The starting design is an 89-residue minibinder that lays its fourth helix across helices and strands of its target, an EthD family reductase from Nitriliruptoria.

Target sequence: MKGRAEPPKNGASVAKLVVLYTKPEDIEGFDEYYRQTHMPLARRIAGARWSLTRITGTPRGGEAPYFLMAQASFDSDEVMQSALMSPEMRETGKDAAQMVQRFGNQATMLLGSDLQ

Starting binder sequence: NGEEDEDEYLRLYDENGEVVEEIPMKIVRRHPEEVRAFVRKYREMLRKALRAIRAGASKKAIKEYRFQEQFFIMQFELLIAALERKRER

Predicted structure:
């Protein structure tokens, strides 16, 4: 069971799916949709532990190139690959495409692994 | 008739002949260069996977090809969504 972040077994690095969203045209609408519709779909993805970060700016005070960072952590690359192939991930990705079209922003998906 | 819906899509298939992506022809006509680039790259990825399968690639290696193919398709869908929003504005 994967409730809170648990260290993976020795020899396996935590795998990450990172989704970076640019600023939407309708912030309040996007935030409501994300919370009420998108994240409930994303939470169905087996093995994913989500962390959401609002990007609030840059150190110099200028507008950041991103608005929201969503990170899913998985116990290993194999677990992440299986999750990405699942119907639940497919539904979540499809919803992300519809969401950014509706609210006038962009999403970029990145793959990674924790260092250490 | 119901056949018109099938004629309205460009379909991509995996190594087993299963549909992995359907692109409405309206989208293809509006973004021909982006769709062409996507299809070309997907087919290159599929050919590489098929060559590896014929050469006896492990189950792990085959899963890795399929993962990369799926991830590439998802990135394309996000690109198209962004392009469609700009057109609507």
């Amino acid at each position: 069971m994967k409730g809170r972040a648990e260290p993976p077994k020795n020899g396996a690095s935590v795998a990450k799916l990172v989704v970076l969203y640019t600023k939407p045209e309708d912030i309040e609408g996007f935030d409501e949709y994300y919370r009420q519709t998108h994240m409930p779909l994303a939470r169905r993805i087996a093995g994913a532990r989500w962390s959401l970060t609002r990007i609030t700016g840059t150190p110099r005070g200028g507008e950041a190139p991103y608005f929201l960072m969503a990170q899913a952590s998985f116990d290993s690359d194999e677990v992440m690959q299986s999750a990405l192939m699942s119907p639940e991930m497919r539904e979540t990705g499809k919803d992300a495409a519809q969401m950014v079209q509706r609210f006038g922003n962009q999403a970029t998906m990145l793959l990674g692994s924790d260092l250490q | 008739n119901g056949e018109e819906d099938e004629d309205e899509y460009l379909r991509l298939y995996d190594e087993n002949g299963e549909v992995v992506e359907e692109i409405p022809m309206k989208i293809v006509r509006r973004h021909p260069e982006e769709v062409r680039a996507f299809v070309r790259k997907y087919r290159e990825m599929l050919r590489k996977a098929l060559r590896a399968i014929r050469a006896g690639a492990s189950k792990k290696a085959i899963k890795e090809y399929r993962f990369q193919e799926q991830f590439f398709i998802m990135q394309f869908e996000l690109l198209i969504a962004a392009l469609e929003r700009k057109r609507e504005r």

Binder residues F67, F71, M74 and L78 form a hydrophobic stripe against target L84, L111, M109, M89 and A96. Near the binder's C-terminus, R85 and R89 form salt bridges with target E25. All structures and changes in binding described here are computed by a model, not measured. Each variant makes replacements in the parent, the best binder design so far, and is compared with it.

## Variant 1

Binder A81 rests against target A97, and binder E84 grazes target Q101. What does A81Q+E84A do?

Prediction: Binding is reduced, and the model cannot place the binder reliably. Glutamine may need more room than position 81 offers, though E84A could also contribute.

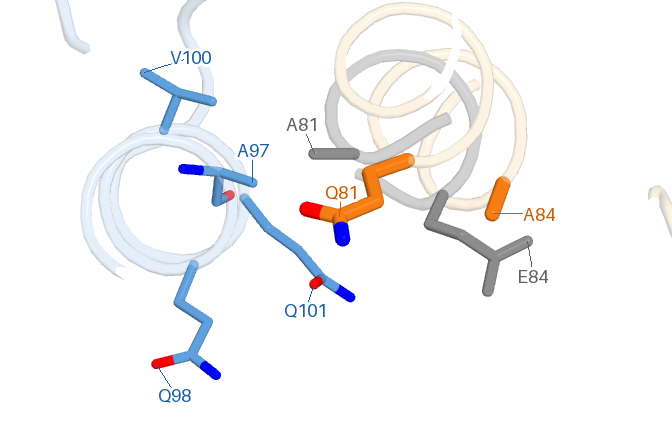
A81Q+E84A near target A97 and Q101, with old side chains in gray, new ones in orange and target residues in blue. The close-ups each come from a single predicted structure, whose polar contacts are dashed; the description keeps to bonds found in a majority of the models.

## Variant 2

Binder F67 sits against target Q81, L84 and L111. How does F67L fare?

Prediction: The variant is expected to be a weaker binder, with no dependable pose. Leucine is hydrophobic too, but probably covers this patch less fully than a broad ring.

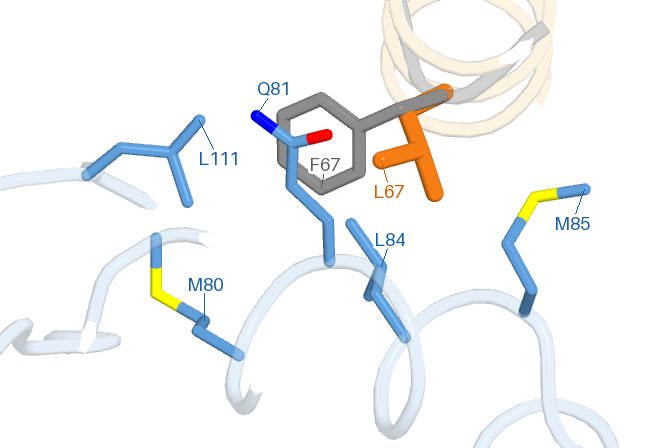
F67L laid onto the parent's pose, beside target Q81, L84 and L111.

## Variant 3

Binder E21, on the second strand, has no lasting target contact, while binder E77 brushes target R90 and A97. What follows from E21W+E77A?

Prediction: The pair is predicted to destabilize the complex, and the pose becomes uncertain. The sparse original contacts explain little, although losing two acids near a target arginine may matter.

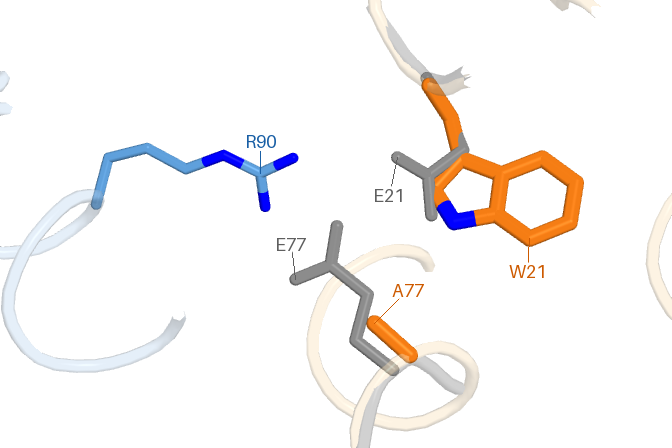
E21W+E77A laid onto the parent's pose, near target R90.

## Variant 4

Binder A81 meets target A97. Binder R85 pairs with target E25 and lies against Q101 and G104. What is the effect of A81G+R85K?

Prediction: This is expected to be a stronger binder, and it becomes the parent. G81 only skims target A97, V100 and Q101, while K85 keeps the contacts with target Q101 and G104 but lacks the salt bridge. Glycine might let the helix settle closer, but the contacts do not explain the gain, and neither replacement is tested alone.

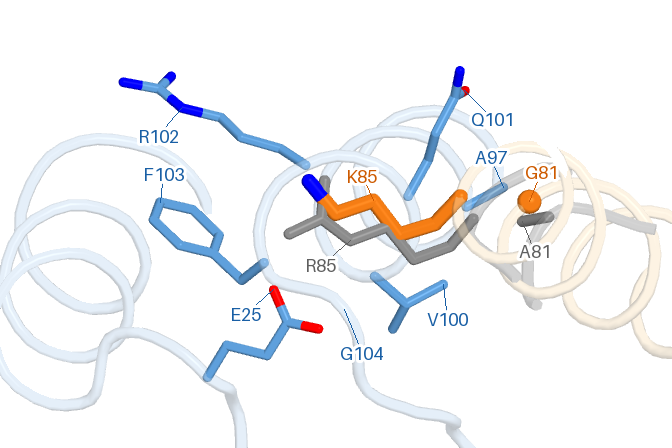
A81G+R85K with target E25, A97, Q101 and G104.

## Variant 5

Binder K85 now leans on target Q101 and G104. How does K85H compare?

Prediction: Binding is greatly improved, and H85 is carried forward. It keeps both contacts, rests against target E25, and hydrogen-bonds to E25 and the backbone of target Q101. A compact ring with two polar nitrogens seems to suit this site better than a long, flexible chain. Salt bridges also appear elsewhere, from binder E21 to target R90 and from binder E77 to target K94.

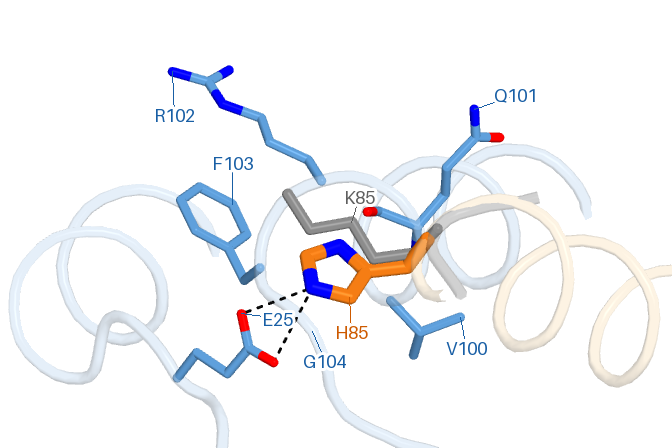
K85H among target E25, Q101 and G104.

## Variant 6

Binder E77 now forms salt bridges with target R90 and K94, and binder A82 lightly touches target V100, N105 and Q106. What happens with E77M+A82Y?

Prediction: Binding is reduced. Y82 lies against target G104, N105 and Q106, but M77 merely brushes target A97. Its salt bridges are gone, as is the one from binder E21 to target R90. Lost charge pairing is a plausible cause, though the tyrosine may share responsibility.

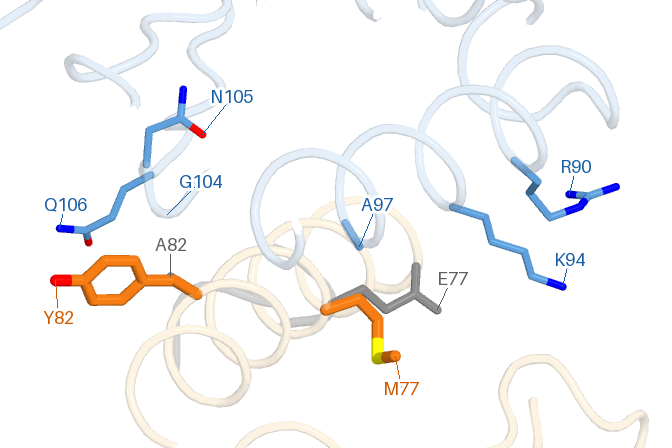
E77M+A82Y with target R90, K94, N105 and Q106.

## Variant 7

E77G alone removes the binder side chain that pairs with target R90 and K94. How does the complex respond?

Prediction: The replacement is predicted to destabilize it. G77 has only a faint contact with target A97, and binder E21 again loses target R90. This suggests that the acid at 77 is useful in itself, although glycine may also loosen the helix.

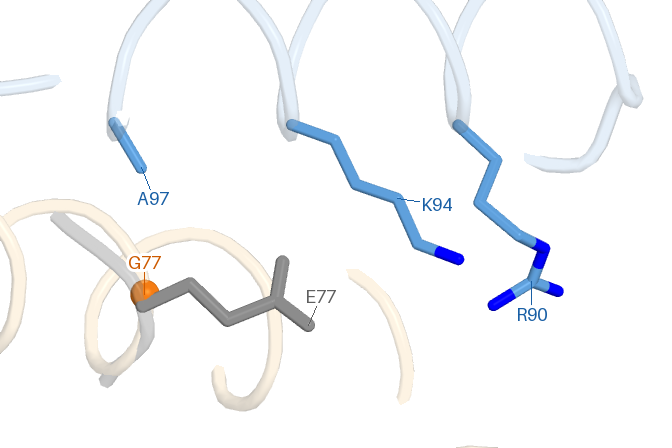
E77G near target R90, K94 and A97.

## Variant 8

Binder F67 covers target Q81, L84, M85 and L111, while binder A82 skims target V100, N105 and Q106. What comes of F67K+A82E?

Prediction: A much weaker binder is expected. K67 loses target M85, although E82 hydrogen-bonds to target Q106 and binder F71 picks up target L110. Putting a charge on a largely hydrophobic patch is probably costly, but the two replacements cannot be judged separately.

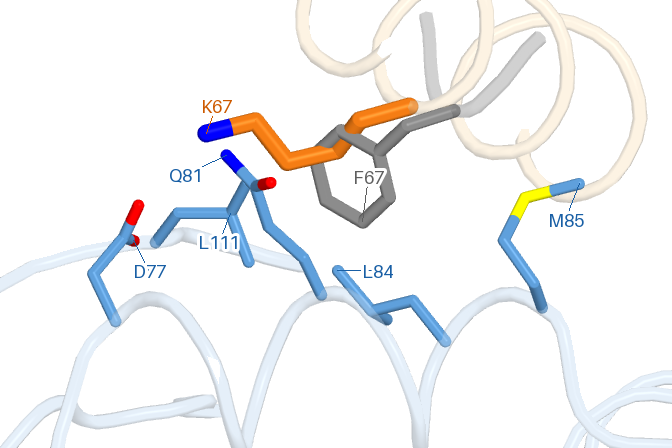
F67K, one of the two replacements, against target Q81, L84, M85 and L111.

## Variant 9

Binder L78 nestles among target A96, A97, A107 and M109. What does L78F change?

Prediction: Binding is sharply reduced. Phenylalanine touches the same target residues, so the contacts alone give no reason. The rigid ring may simply fit less well in a space that accommodates leucine.

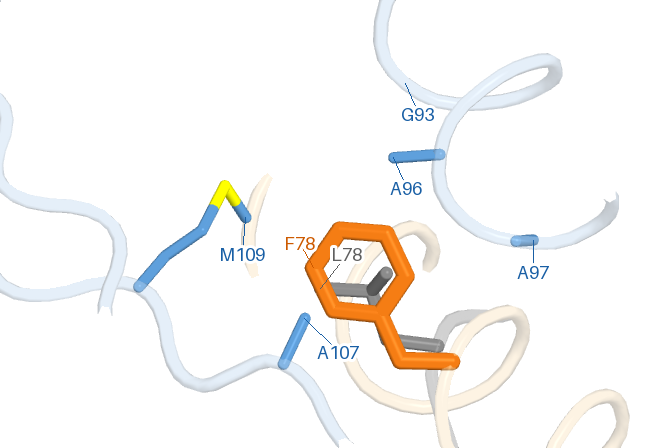
L78F among target A96, A97, A107 and M109.

## Variant 10

Binder F71 lies on target strand residues M109 and L111. How does F71V perform?

Prediction: It is predicted to destabilize the complex severely. V71 retains target L111 but loses M109. This position appears to need a hydrophobic side chain large enough to span both.

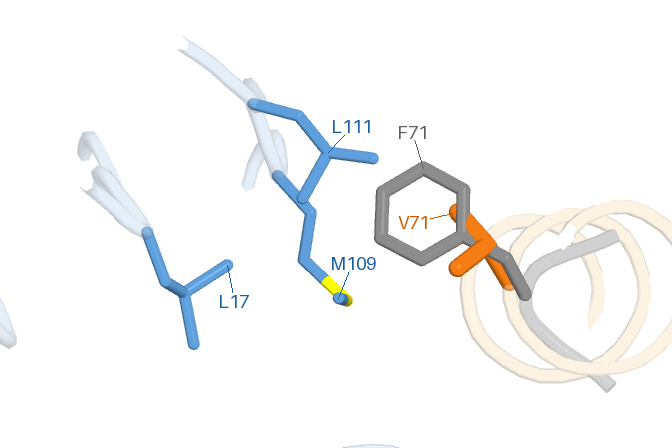
F71V facing target L17, M109 and L111.

## Variant 11

Binder V20, on the second strand, makes a glancing contact with target R90. What is the result of V20I?

Prediction: Binding is essentially unchanged, and the parent is kept. I20 has no persistent target contact, so this position probably lies too far out for an extra methyl group to matter.

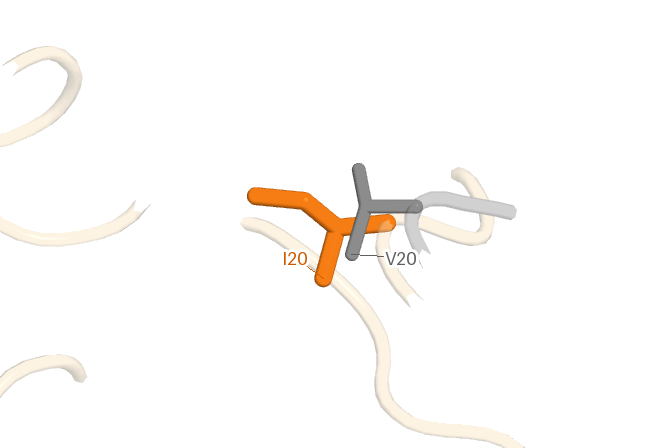
V20I, with no target residue close enough to be drawn.

## Variant 12

Binder E88 hydrogen-bonds to target Q101. What does E88Q do to binding?

Prediction: The variant is expected to be a far weaker binder. Q88 loses the hydrogen bond and hardly meets target Q101. The two side chains are similar in size, so the charged carboxylate, a stronger hydrogen-bond acceptor, is probably what counts.

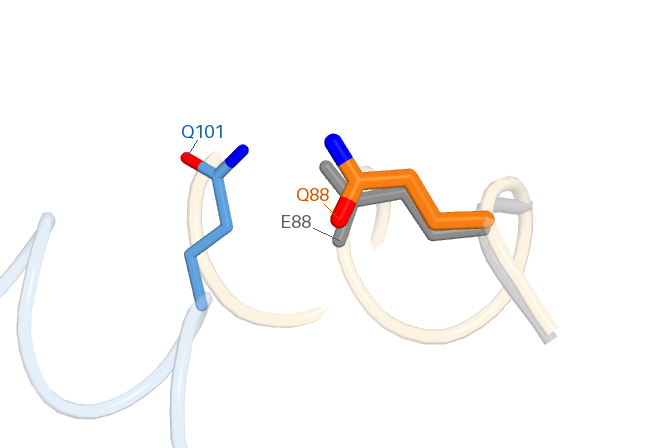
E88Q beside target Q101.

## Variant 13

Binder E77 pairs with target R90 and K94, and binder G81 passes close to target A97, V100 and Q101. How does E77A+G81K turn out?

Prediction: Binding is greatly reduced, and no reliable pose emerges. Alanine cannot form salt bridges, and lysine may crowd the target helix, as glutamine perhaps did in variant 1. Either replacement could be responsible.

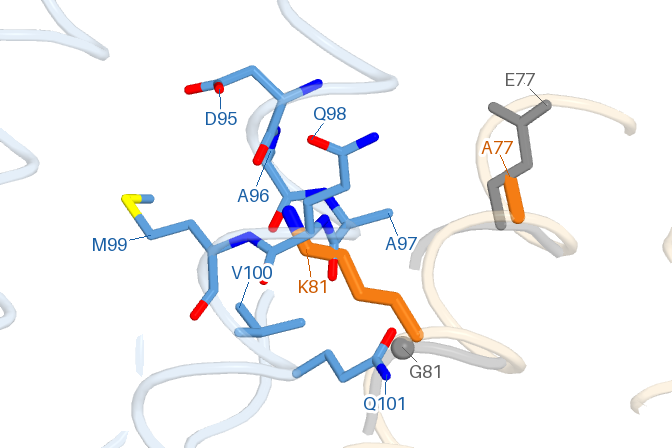
E77A+G81K laid onto the parent's pose, near target A97, V100 and Q101.

## Variant 14

F67M puts a flexible hydrophobic chain where the binder's ring meets target Q81, L84, M85 and L111. What is the outcome?

Prediction: A weaker binder is expected. M67 loses target M85 while keeping the other contacts, and binder F71 gains target L110. Together with the leucine and lysine variants, this suggests that the patch prefers phenylalanine's broad, flat surface.

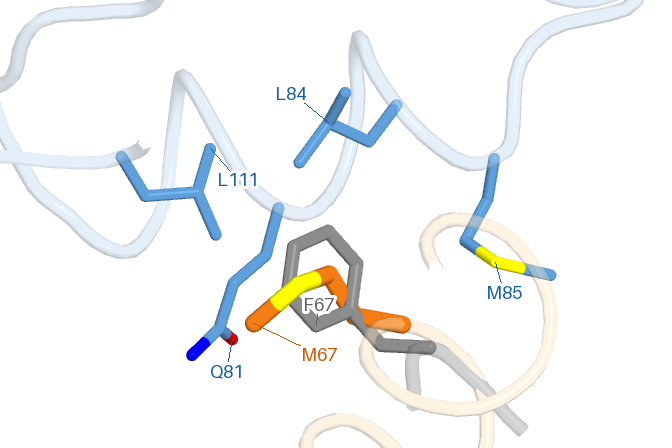
F67M against target Q81, L84, M85 and L111.

## Variant 15

Binder Q75 just reaches target M109. What effect does Q75W have?

Prediction: It is predicted to destabilize the complex greatly, leaving the binder's placement uncertain. With no reliable contacts to inspect, one possibility is that tryptophan is too bulky to fit beside the target strand.

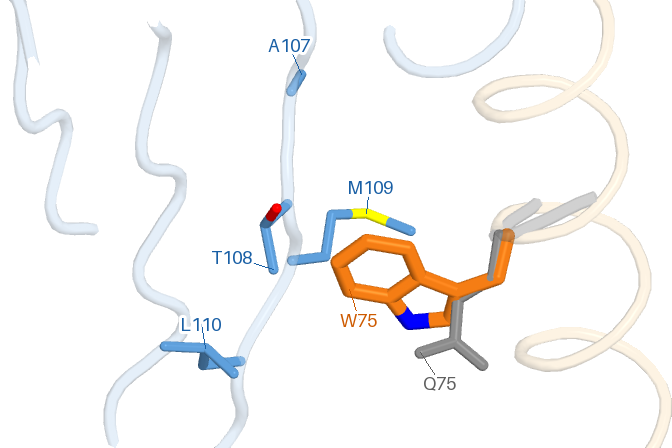
Q75W laid onto the parent's pose, beside target A107 through L110.

## Variant 16

Binder F71 spans target M109 and L111, and binder K86 grazes target Q106. How does F71D+K86N compare with the parent?

Prediction: Binding is strongly reduced, with no trustworthy pose. Aspartate is short and charged, a poor match for this hydrophobic surface. The valine result makes F71D the likelier cause, although K86N is not tested alone.

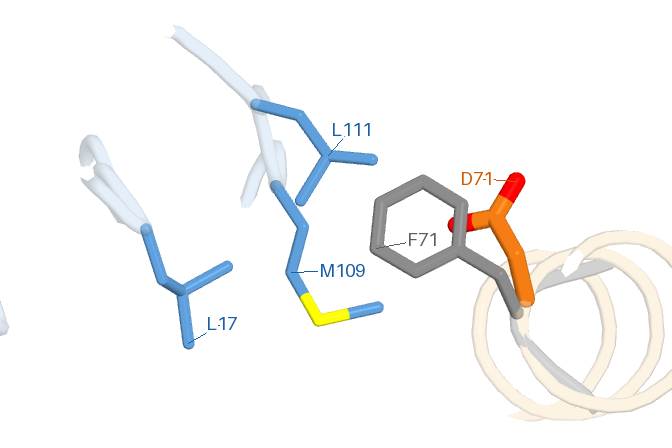
F71D, one of the two replacements, laid onto the parent's pose near target L17, M109 and L111.

## Variant 17

Binder K63 brushes target S82, and binder A82 sits lightly by target V100, N105 and Q106. What does K63L+A82I bring?

Prediction: This is expected to be a much weaker binder, and its pose is unresolved. Both replacements put larger hydrophobic surfaces near polar target residues, which may be unfavorable, but such light original contacts do not explain so large a loss.

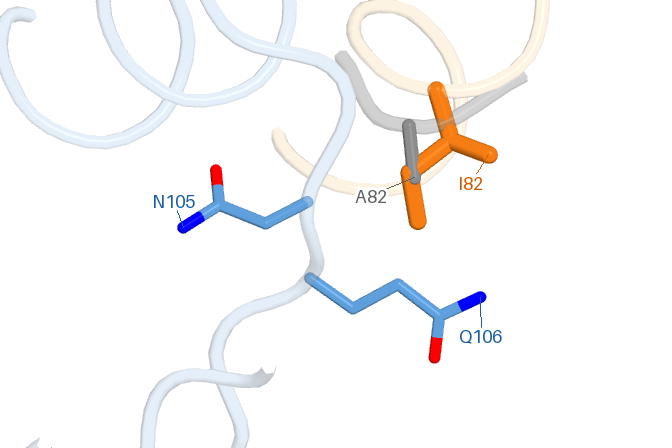
A82I, one of the two replacements, near target N105 and Q106.

## Variant 18

E77Y places an aromatic ring where the binder's glutamate pairs with target R90 and K94. How does binding respond?

Prediction: Binding is greatly reduced. Y77 forms no salt bridge and only skims target A97. Every variant lacking E77 has fallen behind its parent, whatever the size of the new side chain, which points to the negative charge as the useful feature.

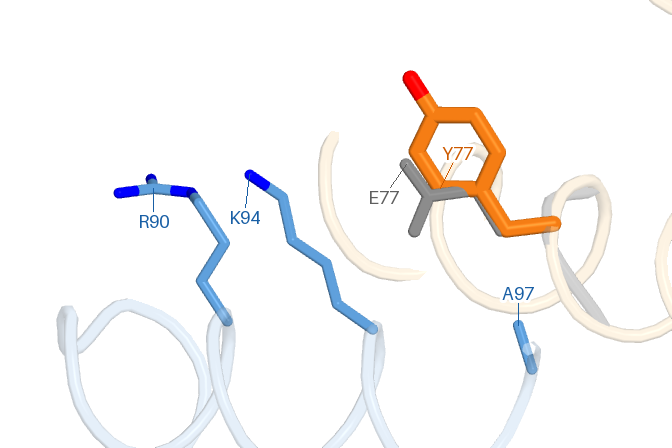
E77Y near target R90, K94 and A97.

## Variant 19

Binder M74 rests on target M89 and M109, and binder A82 lightly contacts target V100, N105 and Q106. What results from M74Y+A82T?

Prediction: The pair is predicted to stabilize the complex, and both replacements are kept. Y74 retains both methionine contacts, adds target R90 and hydrogen-bonds to the backbone of target L84. T82 hydrogen-bonds to the backbone of target N105 and rests against Q106, while binder L78 loses target A97. Each new hydroxyl plausibly anchors the helix, but their separate contributions are unknown.

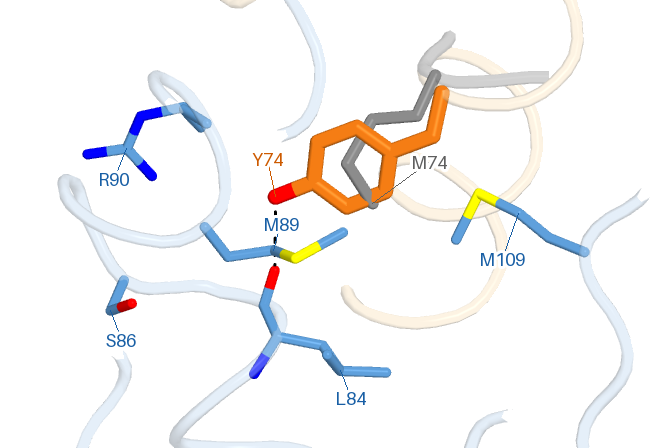
M74Y, one of the two replacements, with target L84, M89, R90 and M109.

## The final design and the target's preferences

The best design overall is variant 19, which carries M74Y+A81G+A82T+R85H relative to the start. Its predicted binding is greatly improved over the starting design, and the model is confident in its interface.

Final binder sequence: NGEEDEDEYLRLYDENGEVVEEIPMKIVRRHPEEVRAFVRKYREMLRKALRAIRAGASKKAIKEYRFQEQFFIYQFELLIGTLEHKRER

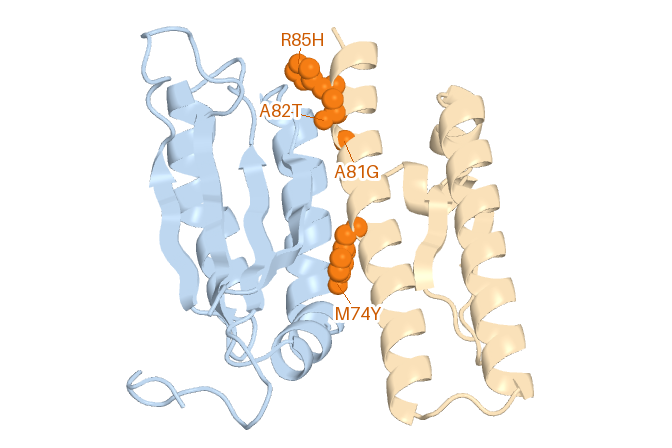
The final complex, with the target in pale blue, the binder in pale orange and side chains that differ from the start as orange spheres.

The predictions favor a helix with a closely fitted hydrophobic stripe. Phenylalanine suits binder position 67, over target L84, M85 and L111, and position 71, over target L17, M109 and L111. Leucine suits binder position 78, among target A96, A107 and M109. As a pair, binder Y74 and T82 are favored, each hydrogen-bonding to the target backbone.

Around the stripe, the predictions favor specific polar partners. Binder H85 links target E25 and Q101, and brings the largest predicted gain of any step. Binder E88 hydrogen-bonds to target Q101, and binder E77 faces the target's basic R90 and K94, pairing with K94 in the final design, as binder E21 does. Binder position 81 seems to need a very small residue, though it is only ever changed alongside another.

The predictions argue against smaller or charged side chains at binder positions 67 and 71, against phenylalanine at 78 or tryptophan at 75, and against removing the negative charge at 77 or 88. Long side chains at 81 are probably best avoided too.